A binder for this site has to settle onto a patch that is mostly negative but not uniformly so. The target is an MD-2-related lipid-recognition domain-containing protein from Thripinae, a group of thrips, and the sequence used may be one domain of it. At the site, acidic side chains (D74, E76, E108, D112, E115 and E116) surround a few greasy or compact ones (F102, A107, P110 and L111), while K143 adds a lone positive charge at the edge. Positive side chains on the binder are an obvious answer to the acids, but charge alone does not say which ones, or where they should sit.

Everything here is computed: both the structures and the verdicts on binding come from a model's view of the interface, and nothing has been measured.

Target: MTAFRFHSIALCVVLACVTYRCSAENATAATPFLSCAEKKDPISVRVGGCTSLPCQLPKGQTASMEVDFEVDQDVEQLDAVVTAYALGVVIDYPLDQKNACFSLTNAECPLDKYEEVTYRLALPVAKTYPSISLAVEIALKDKNKRSMMCYKLNLEVVDAA

The binder is a nanobody, numbered sequentially along the chain shown. In the starting design, CDR2 and CDR3 make most of the contacts, with help from Y33 in CDR1 and from framework residues such as W47.

Starting design: EVQLVESGGGLVQAGGSLRLFCAASGFTVSDYYMAWLRQAPGKRREWVALIKTDGTLRYADSVKDRFTISRDNAKNTVSLQMNSLKPEDTAIYFCARRSDGIYDLWGQGTQVTVSS

The two are predicted to dock like this:
């Protein structure tokens, strides 16, 4: 559809889902996410290989995510908290690196208000995991347990190949 | 040449004090966020103290109330006063310049060893 050139009518056309930006999805395309009610949303979420929910997570592989967010107050450290909701059970998912300061790709702690920061999370999906559907909530929290940002994803653990 | 040089490290008993110094050349320290970071054996480098261009001071929780960062604009230096030292403060201490959210210039570091 590159033959369809845009007038600078611009009146608003470029901003809708019909905008060029929406049609050029791929490895860099955003992943849809669900809001954590009354908590700050991220700017963008990108899960490798996932452009629609539920994201499929093959066993024996590592799920890679990047999340862009805006810092809303000066903060010394953020801790990552992943909560899984599966089969009616709530599970605090253990992370190898809970201190999110070590997983920022474009910033260093301490963080200043208004910085736009990218957090990277890698979740190994063990071959021994059950093949189930689940939801996860991912939050970055300050020392007072306040969420700097929070989002949810619907996920599906699937068999490799 | 743009560089940072740390000094003042050494061996000290627990409960003691040390003052570290960082001399900057090739740029003006008051034009940048300046920080002290440390790296203990087997651990990742972590920030401990930062001074903003406007003079605002920030401290990691682990050193708050024991360490004081300061800047001497006339000498173009940054200092770290470390009081009530603990064995877990043992590390190589680095002075760093911060620009656009990242540390883009580092000193070679100075060793601080706190014996029990």
């Amino acid at each position: 559809m590159t033959a369809f050139r845009f007038h600078s009518i611009a009146l608003c056309v470029v901003l809708a889902c019909v905008t060029y930006r929406c049609s050029a999805e791929n490895a860099t395309a955003a992943t849809p996410f669900l809001s954590c009610a009354e908590k700050k949303d991220p700017i963008s979420v990108r899960v490798g290989g996932c452009t629609s929910l539920p994201c499929q997570l093959p066993k024996g592989q590592t799920a890679s995510m990047e999340v862009d967010f805006e810092v809303d107050q000066d903060v010394e450290q953020l801790d990552a908290v992943v909560t899984a909701y599966a089969l009616g059970v709530v599970i605090d998912y253990p992370l190898d690196q809970k201190n999110a300061c070590f997983s920022l790709t474009n910033a260093e702690c301490p963080l200043d208000k208004y910085e736009e920061v990218t957090y990277r999370l890698a979740l190994p999906v063990a071959k021994t995991y059950p093949s189930i559907s689940l939801a996860v909530e991912i939050a970055l929290k300050d020392k007072n347990k306040r969420s700097m940002m929070c989002y949810k994803l619907n996920l599906e653990v699937v068999d490799a190949a | 040449e743009v560089q940072l040089v740390e000094s003042g490290g050494g061996l000290v008993q627990a409960g003691g004090s040390l003052r570290l110094f960082c001399a900057a050349s090739g740029f003006t320290v008051s034009d940048y966020y300046m920080a002290w970071l440390r790296q203990a054996p087997g651990k990742r480098r972590e920030w401990v103290a930062l001074i903003k261009t406007d003079g605002t001071l920030r401290y990691a929780d682990s050193v708050k109330d024991r360490f004081t960062i300061s800047r001497d604009n006339a000498k173009n230096t940054v200092s770290l006063q470390m009081n009530s030292l603990k064995p877990e403060d043992t590390a190589i201490y680095f002075c760093a310049r911060r620009s656009d959210g990242i540390y883009d210039l580092w000193g070679q570091g100075t060793q601080v060893t706190v014996s029990s």

Each variant below is compared with the parent, meaning the best design so far.

Q: What happens when two positions change to lysine together, Y59K in CDR2 and R98K in CDR3?

A: Predicted affinity increases greatly, and this variant becomes the parent. R98 reaches the backbones of the target's E108 and P110 and forms a salt bridge with E115. K98 keeps the backbone hydrogen bonds but loses the salt bridge. Residue 59 only grazes E76 either way, while Y103 gains a backbone hydrogen bond to E108. That gain may help, but the pair of mutations cannot be separated here.

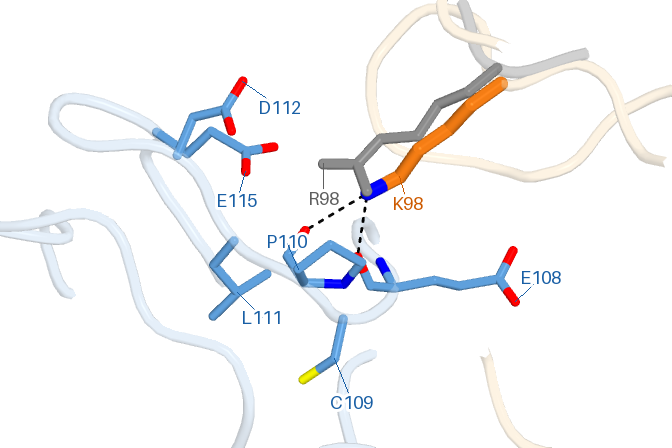
R98K beside the target's E108, P110 and E115, with the old side chain in gray, the new one orange and the target's residues blue. Throughout, dashed lines are the polar contacts of just the one model drawn; a bond that most other predictions lack is treated as absent in the text.

Q: L50 sits in CDR2. How does the aromatic mutation L50F compare?

A: Predicted affinity decreases greatly, so the parent stays. L50 packs against the target's P110, whereas the model cannot place the F50 variant with any confidence. Phenylalanine is just as greasy but bulkier, so a lack of room is a plausible reason.

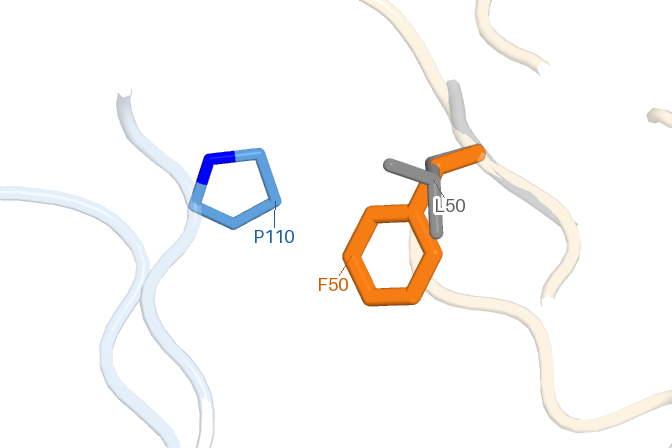
L50F laid onto the earlier design's pose, near the target's P110.

Q: What if CDR3 takes three mutations at once, K98R, S99D and I102L?

A: Predicted affinity decreases, and the parent is unchanged. R98 regains the salt bridge with E115 and keeps its hydrogen bonds to the backbones of E108 and P110. L102 still packs on N106 and A107 but no longer on E108, and residue 99 has no steady contact before or after. Y103 also loses its backbone hydrogen bond to E108. The restored salt bridge apparently does not make up for the other changes, though the culprit cannot be singled out.

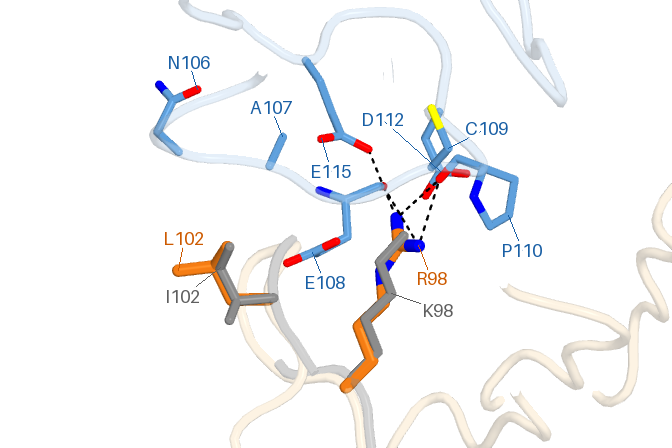
K98R and I102L beside the target's N106, A107, E108 and E115.

Q: How does the design respond to Y33W in CDR1, K52R in CDR2 and Y103R in CDR3, made together?

A: Predicted affinity decreases greatly; the parent holds. In the parent, Y33 hydrogen-bonds to D112, K52 forms salt bridges with D74 and D112, and Y103 packs on E108 while hydrogen-bonding to the backbone of C109. The variant has no reliable modelled pose, so its new contacts cannot be read. Losing the aromatic ring at 103 may contribute, but three changes share the result.

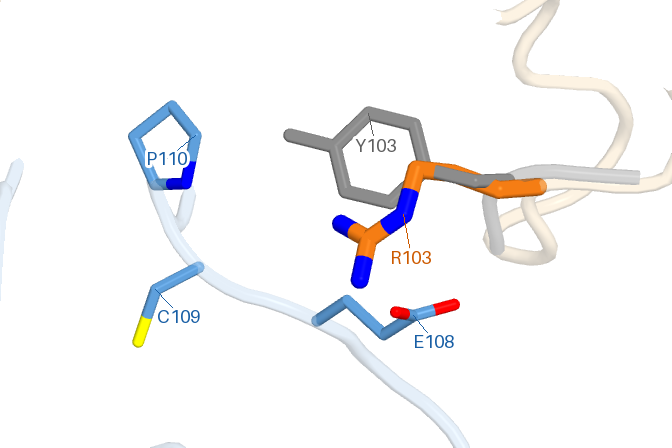
Y103R laid onto the earlier design's pose, near the target's E108, C109 and P110.

Q: Now T53D in CDR2 joins D100R and G101R in CDR3. Where does that lead?

A: Predicted affinity increases, and this variant becomes the parent. G101 offers only a backbone-to-backbone hydrogen bond with E108. R101 keeps it, packs on A107 and E115, and hydrogen-bonds to the backbone of N106. Residues 53 and 100 have no steady target contact in either design. A longer, positive side chain near E115 is a likely benefit, yet the three mutations are not tested apart.

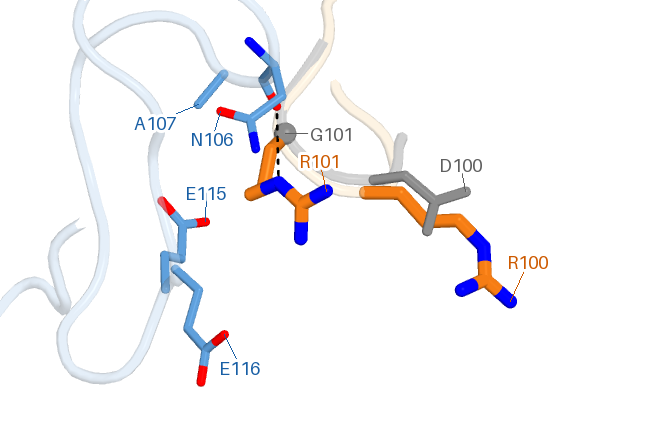
G101R and D100R near the target's N106, A107, E115 and E116.

Q: What do R58K in CDR2 and R101Y in CDR3 do as a pair?

A: They bring a large decrease in predicted affinity, and the parent remains. R58 packs on D74 and P110, forms salt bridges with E76 and D112, and hydrogen-bonds to the backbones of V75 and L111. K58 is left with D74 alone. Y101 keeps the packing on A107 and E115 and the backbone hydrogen bond to E108, but loses N106. The binder's own D61 also ends up near E76, acid facing acid. The thinner network at 58 is the more visible loss, though this pair cannot prove it.

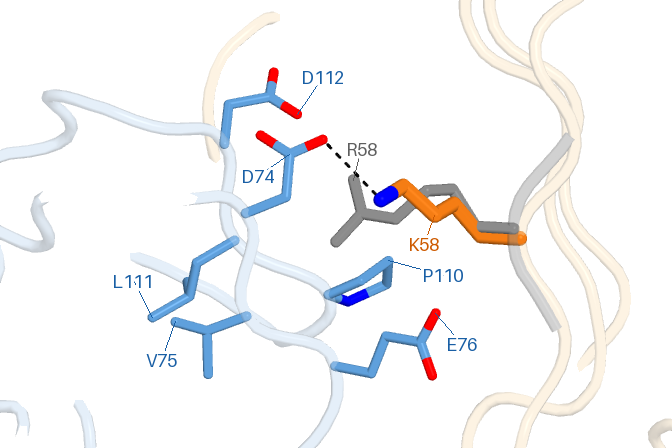
R58K near the target's D74, E76, P110 and D112.

Q: R101K changes one long positive side chain in CDR3 for another. Does it matter?

A: Predicted affinity increases, and the lysine version becomes the parent. Both residues pack on A107 and E115 and keep the backbone hydrogen bond to E108. The difference is that R101 hydrogen-bonds to the backbone of N106, while K101 does so to the backbone of E116. That is one contact traded for another, so the contacts do not really explain the gain.

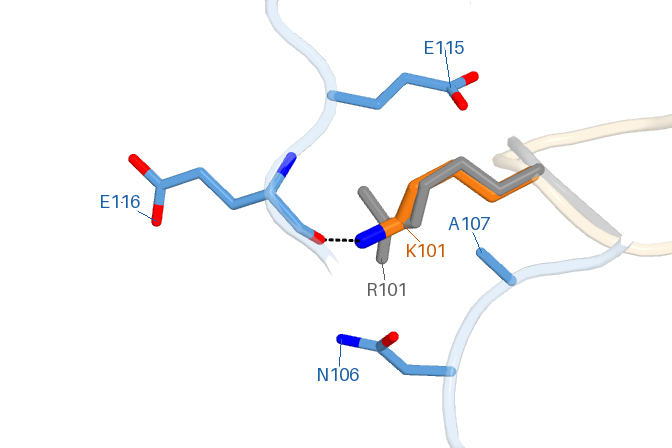
R101K near the target's N106, A107, E115 and E116.

Q: What follows from K59Y in CDR2 with K101G and I102E in CDR3?

A: Predicted affinity decreases greatly, leaving the parent in place. G101 keeps only its backbone hydrogen bond to E108, giving up A107, E115 and E116. I102 packs on A107, but E102 lies against N106 and E108 instead, and Y103 loses its backbone hydrogen bond to E108. New contacts from R44 to the backbone of F102 and from K98 to E108 do not compensate. Placing an acid beside E108 is probably unfavourable, but the blame is shared. Residue 59 still only skims E76.

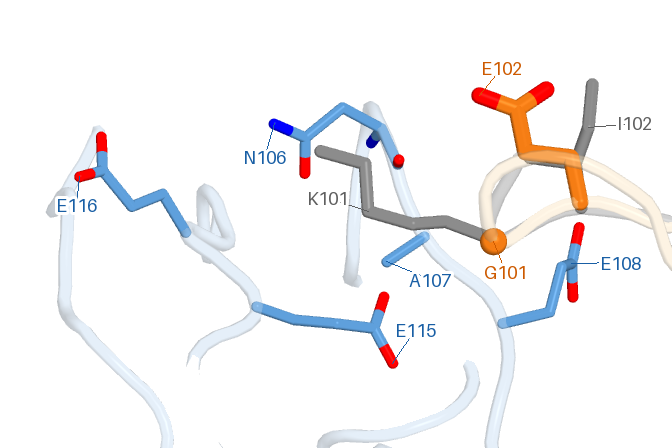
K101G and I102E near the target's A107, E108, E115 and E116.

Q: What does R58K do on its own?

A: Predicted affinity decreases greatly, and the parent stands. K58 still packs on P110 and pairs with D112, but it loses the packing on D74, the salt bridge with E76 and the hydrogen bonds to the backbones of V75 and L111. D61 again comes close to E76. Both side chains are positive, but arginine's larger head group can make more hydrogen bonds at once, which probably matters here.

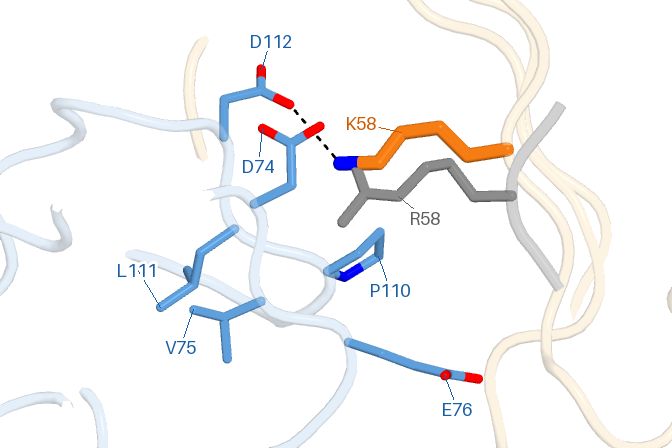
R58K alone, near the target's D74, V75, E76, L111 and D112.

Q: How do L50M and R58N in CDR2 fare alongside K101H in CDR3?

A: Predicted affinity decreases greatly, so the parent is kept. M50 still packs on P110, and H101 holds most of its contacts, exchanging the hydrogen bond to the backbone of E116 for one to E115. N58, however, hardly reaches E76. W47 loses its hydrogen bond to the backbone of E76 and its packing on C109, and Y103 loses its backbone hydrogen bond to E108. Short, uncharged asparagine probably cannot replace arginine, although the mutations arrive together.

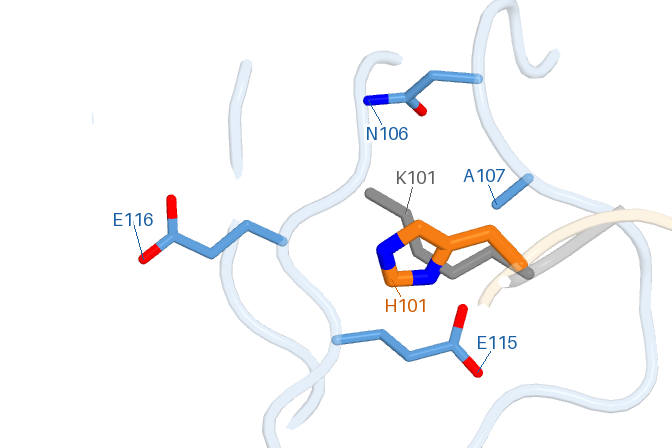
K101H near the target's N106, A107, E115 and E116.

Q: And L50I with K52M in CDR2, plus Y103K in CDR3?

A: The result is a large decrease in predicted affinity and no change of parent. The parent has L50 on P110, K52 in salt bridges with D74 and D112, and Y103 at E108 and C109. The model offers no dependable placement for the variant. Methionine carries no charge to pair with the two aspartates, a plausible part of the problem, but nothing here isolates it.

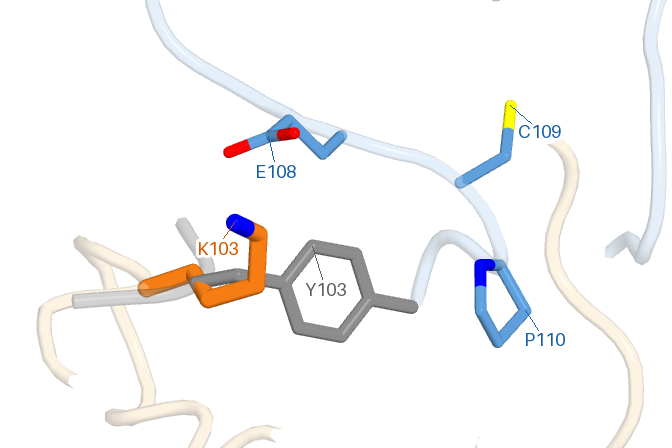
Y103K laid onto the earlier design's pose, near the target's E108, C109 and P110.

Q: K98R on its own restores the starting residue at that CDR3 position. What does it do in the current parent?

A: Predicted affinity decreases greatly, and K98 stays. R98 keeps the hydrogen bonds to the backbones of E108 and P110 and even adds a salt bridge with E115. Elsewhere, though, R58 loses its salt bridge with E76 and Y103 its backbone hydrogen bond to E108. The larger arginine may disturb its neighbours, so a local gain can come with a wider cost.

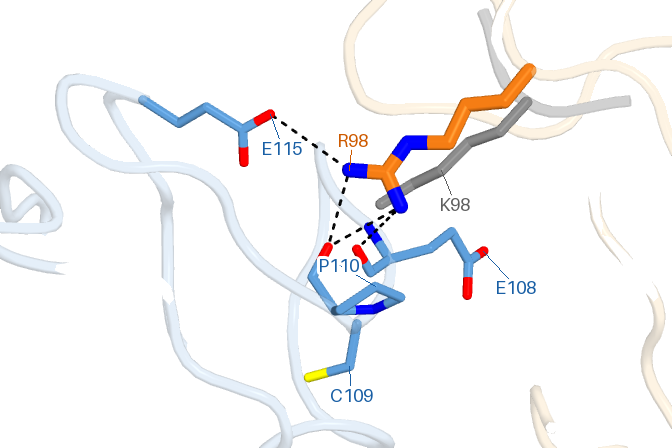
K98R alone, near the target's E108, C109, P110 and E115.

Q: What is the effect of Y33L in CDR1, R58I in CDR2 and K101D in CDR3?

A: Predicted affinity decreases greatly, and the parent carries on. Y33's hydrogen bond to D112, R58's broad network and K101's contacts with A107, E115 and E116 are all put at risk, and no trustworthy pose emerges. Two positive charges disappear and a negative one arrives at an acidic surface, which is likely unfavourable, but the separate effects stay unknown.

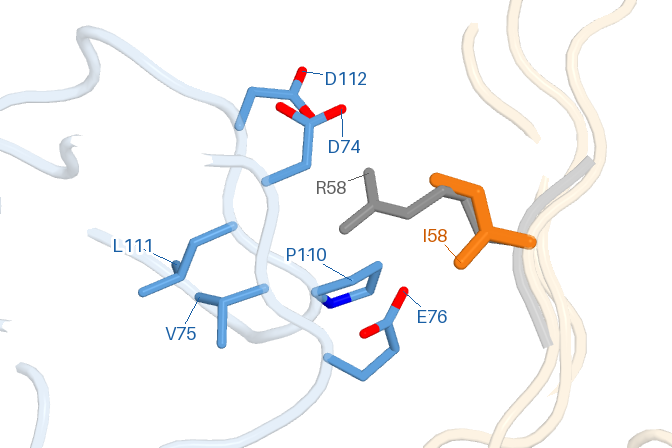
R58I laid onto the earlier design's pose, near the target's D74, E76, P110 and D112.

Q: Suppose R58M in CDR2 is combined with K101A and I102N in CDR3?

A: Predicted affinity decreases, and the parent remains. M58 packs on P110 but loses every polar contact R58 makes. A101 keeps A107 and the backbone hydrogen bond to E108, without E115 or E116. N102 gives up packing on A107 for a hydrogen bond to the backbone of N106. Uncharged methionine cannot form R58's salt bridges, a likely factor. Why the drop is smaller than for R58K alone is not clear from the contacts.

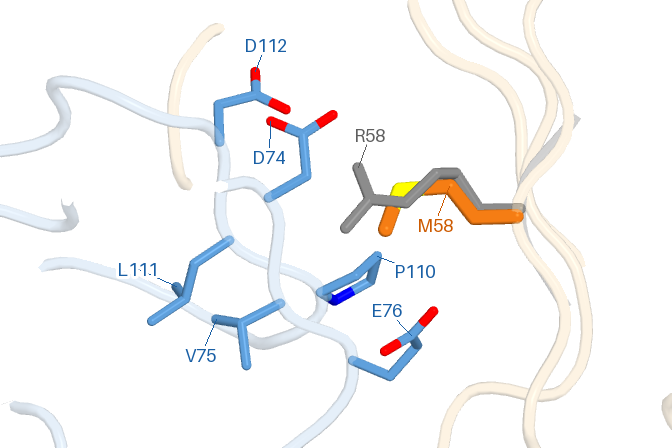
R58M near the target's D74, V75, E76, P110 and D112.

Q: What does the single mutation I102D do in CDR3?

A: Predicted affinity decreases, so I102 is retained. I102 packs on A107; D102 loses that and sits near E108, where like charges probably repel. K98 now packs on E108, but Y103 loses its backbone hydrogen bond to the same residue.

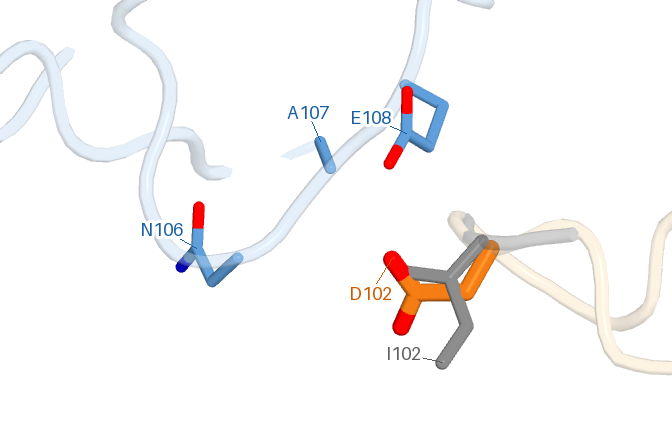
I102D near the target's N106, A107 and E108.

Q: How about K59Y in CDR2 with K98R and K101R in CDR3?

A: Predicted affinity decreases greatly, with no new parent. R101 matches K101's contacts with A107, E108, E115 and E116, and residue 59 still only brushes E76. R98 gains the salt bridge with E115, while Y103 loses its backbone hydrogen bond to E108. The loss resembles that of K98R alone, which is probably part of the cause, but the other two mutations may contribute.

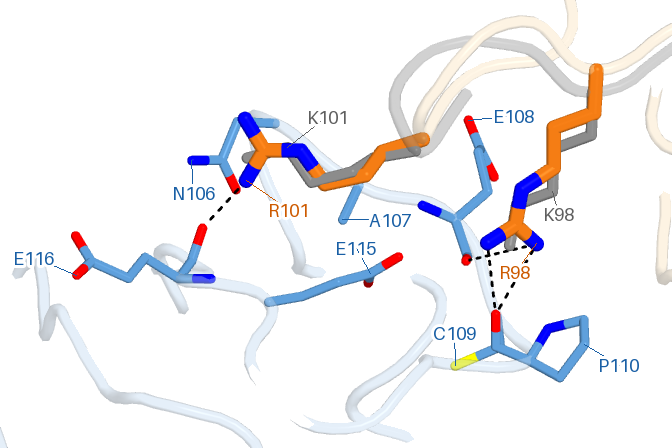
K101R and K98R near the target's A107, E108, E115 and E116.

Q: What about K98R and I102E, both in CDR3?

A: Predicted affinity again decreases greatly, and the parent stays. R98 forms its salt bridge with E115, and E102 packs on N106, A107 and E108, so the interface gains contacts on paper. Y103 still loses its backbone hydrogen bond to E108. An acid packed against E108 is probably poorly matched in charge, though K98R is present too.

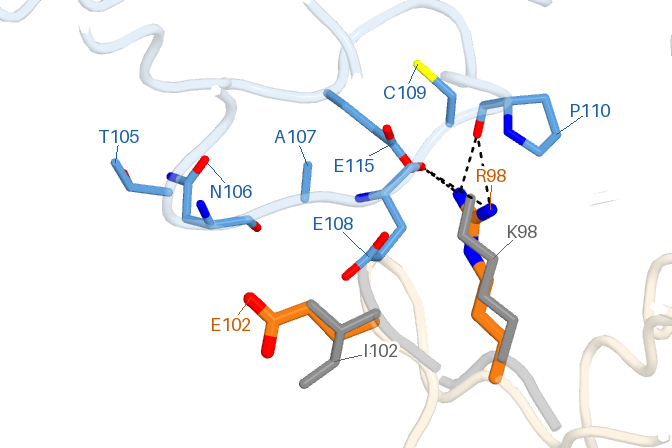
K98R and I102E near the target's N106, A107, E108 and E115.

Q: Does Y103I, a lone mutation in CDR3, preserve what the tyrosine does?

A: Predicted affinity decreases, and Y103 is kept. I103 still packs on E108, but the hydrogen bond to the backbone of C109 and the backbone hydrogen bond to E108 both go. K98 newly packs on E108 without making up the difference. Isoleucine has no polar group to replace tyrosine's hydroxyl, which fits the loss at C109.

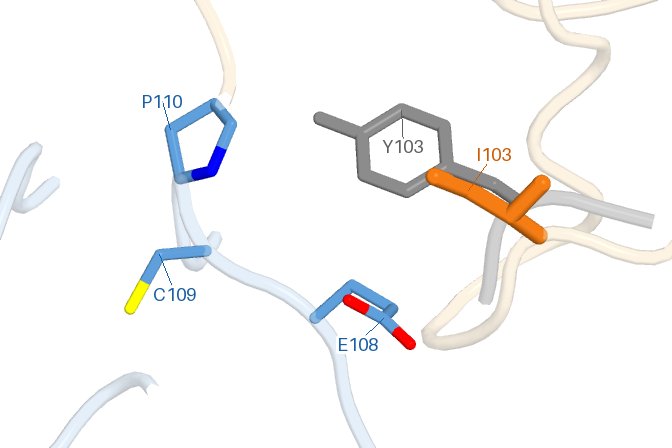
Y103I near the target's E108, C109 and P110.

The best design overall is therefore the parent set by R101K. It differs from the start by T53D, Y59K, R98K, D100R and G101K, and its predicted affinity is much higher than the starting design's.

Final design: EVQLVESGGGLVQAGGSLRLFCAASGFTVSDYYMAWLRQAPGKRREWVALIKDDGTLRKADSVKDRFTISRDNAKNTVSLQMNSLKPEDTAIYFCARKSRKIYDLWGQGTQVTVSS

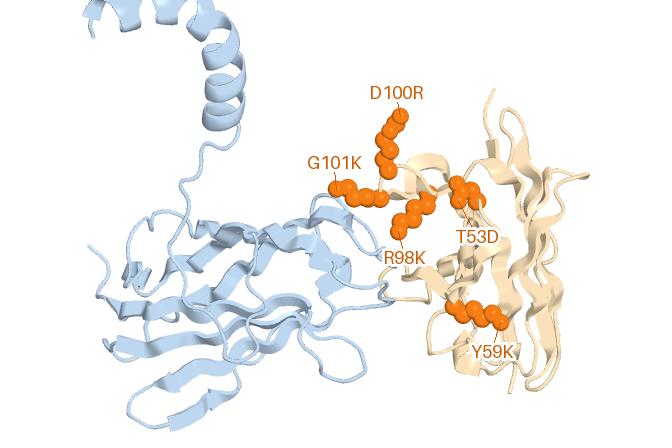
The whole final complex, with the target pale blue, the binder pale orange and the side chains that differ from the start as orange spheres.

What does this target want from a binder? The predictions favor positive charge, placed selectively. Position 58 has the clearest need: arginine reaches both acids and backbone, and even lysine alone costs a great deal. At 98, lysine is favored over arginine in the final setting, despite arginine's extra salt bridge. At 101, a long positive side chain looks best, with lysine ahead of arginine in the one direct comparison; smaller, aromatic or acidic choices appear only in combinations that lose.

The greasy contacts matter too. Position 50 favors leucine against P110, and phenylalanine alone does badly; methionine and isoleucine are tested only in company. Position 102 favors isoleucine on A107, and an acid there is best avoided beside E108. Position 103 favors tyrosine, which combines packing with hydrogen bonding.

Y33 and K52 have sensible contacts with the target's acids, but their replacements are never tested alone, so keeping them is the cautious choice. The evidence for 53, 59 and 100 is weaker still, since they touch little and change only alongside others. The broader caution is to avoid judging a mutation by its newest contact: a salt bridge gained at one position can accompany losses at its neighbours.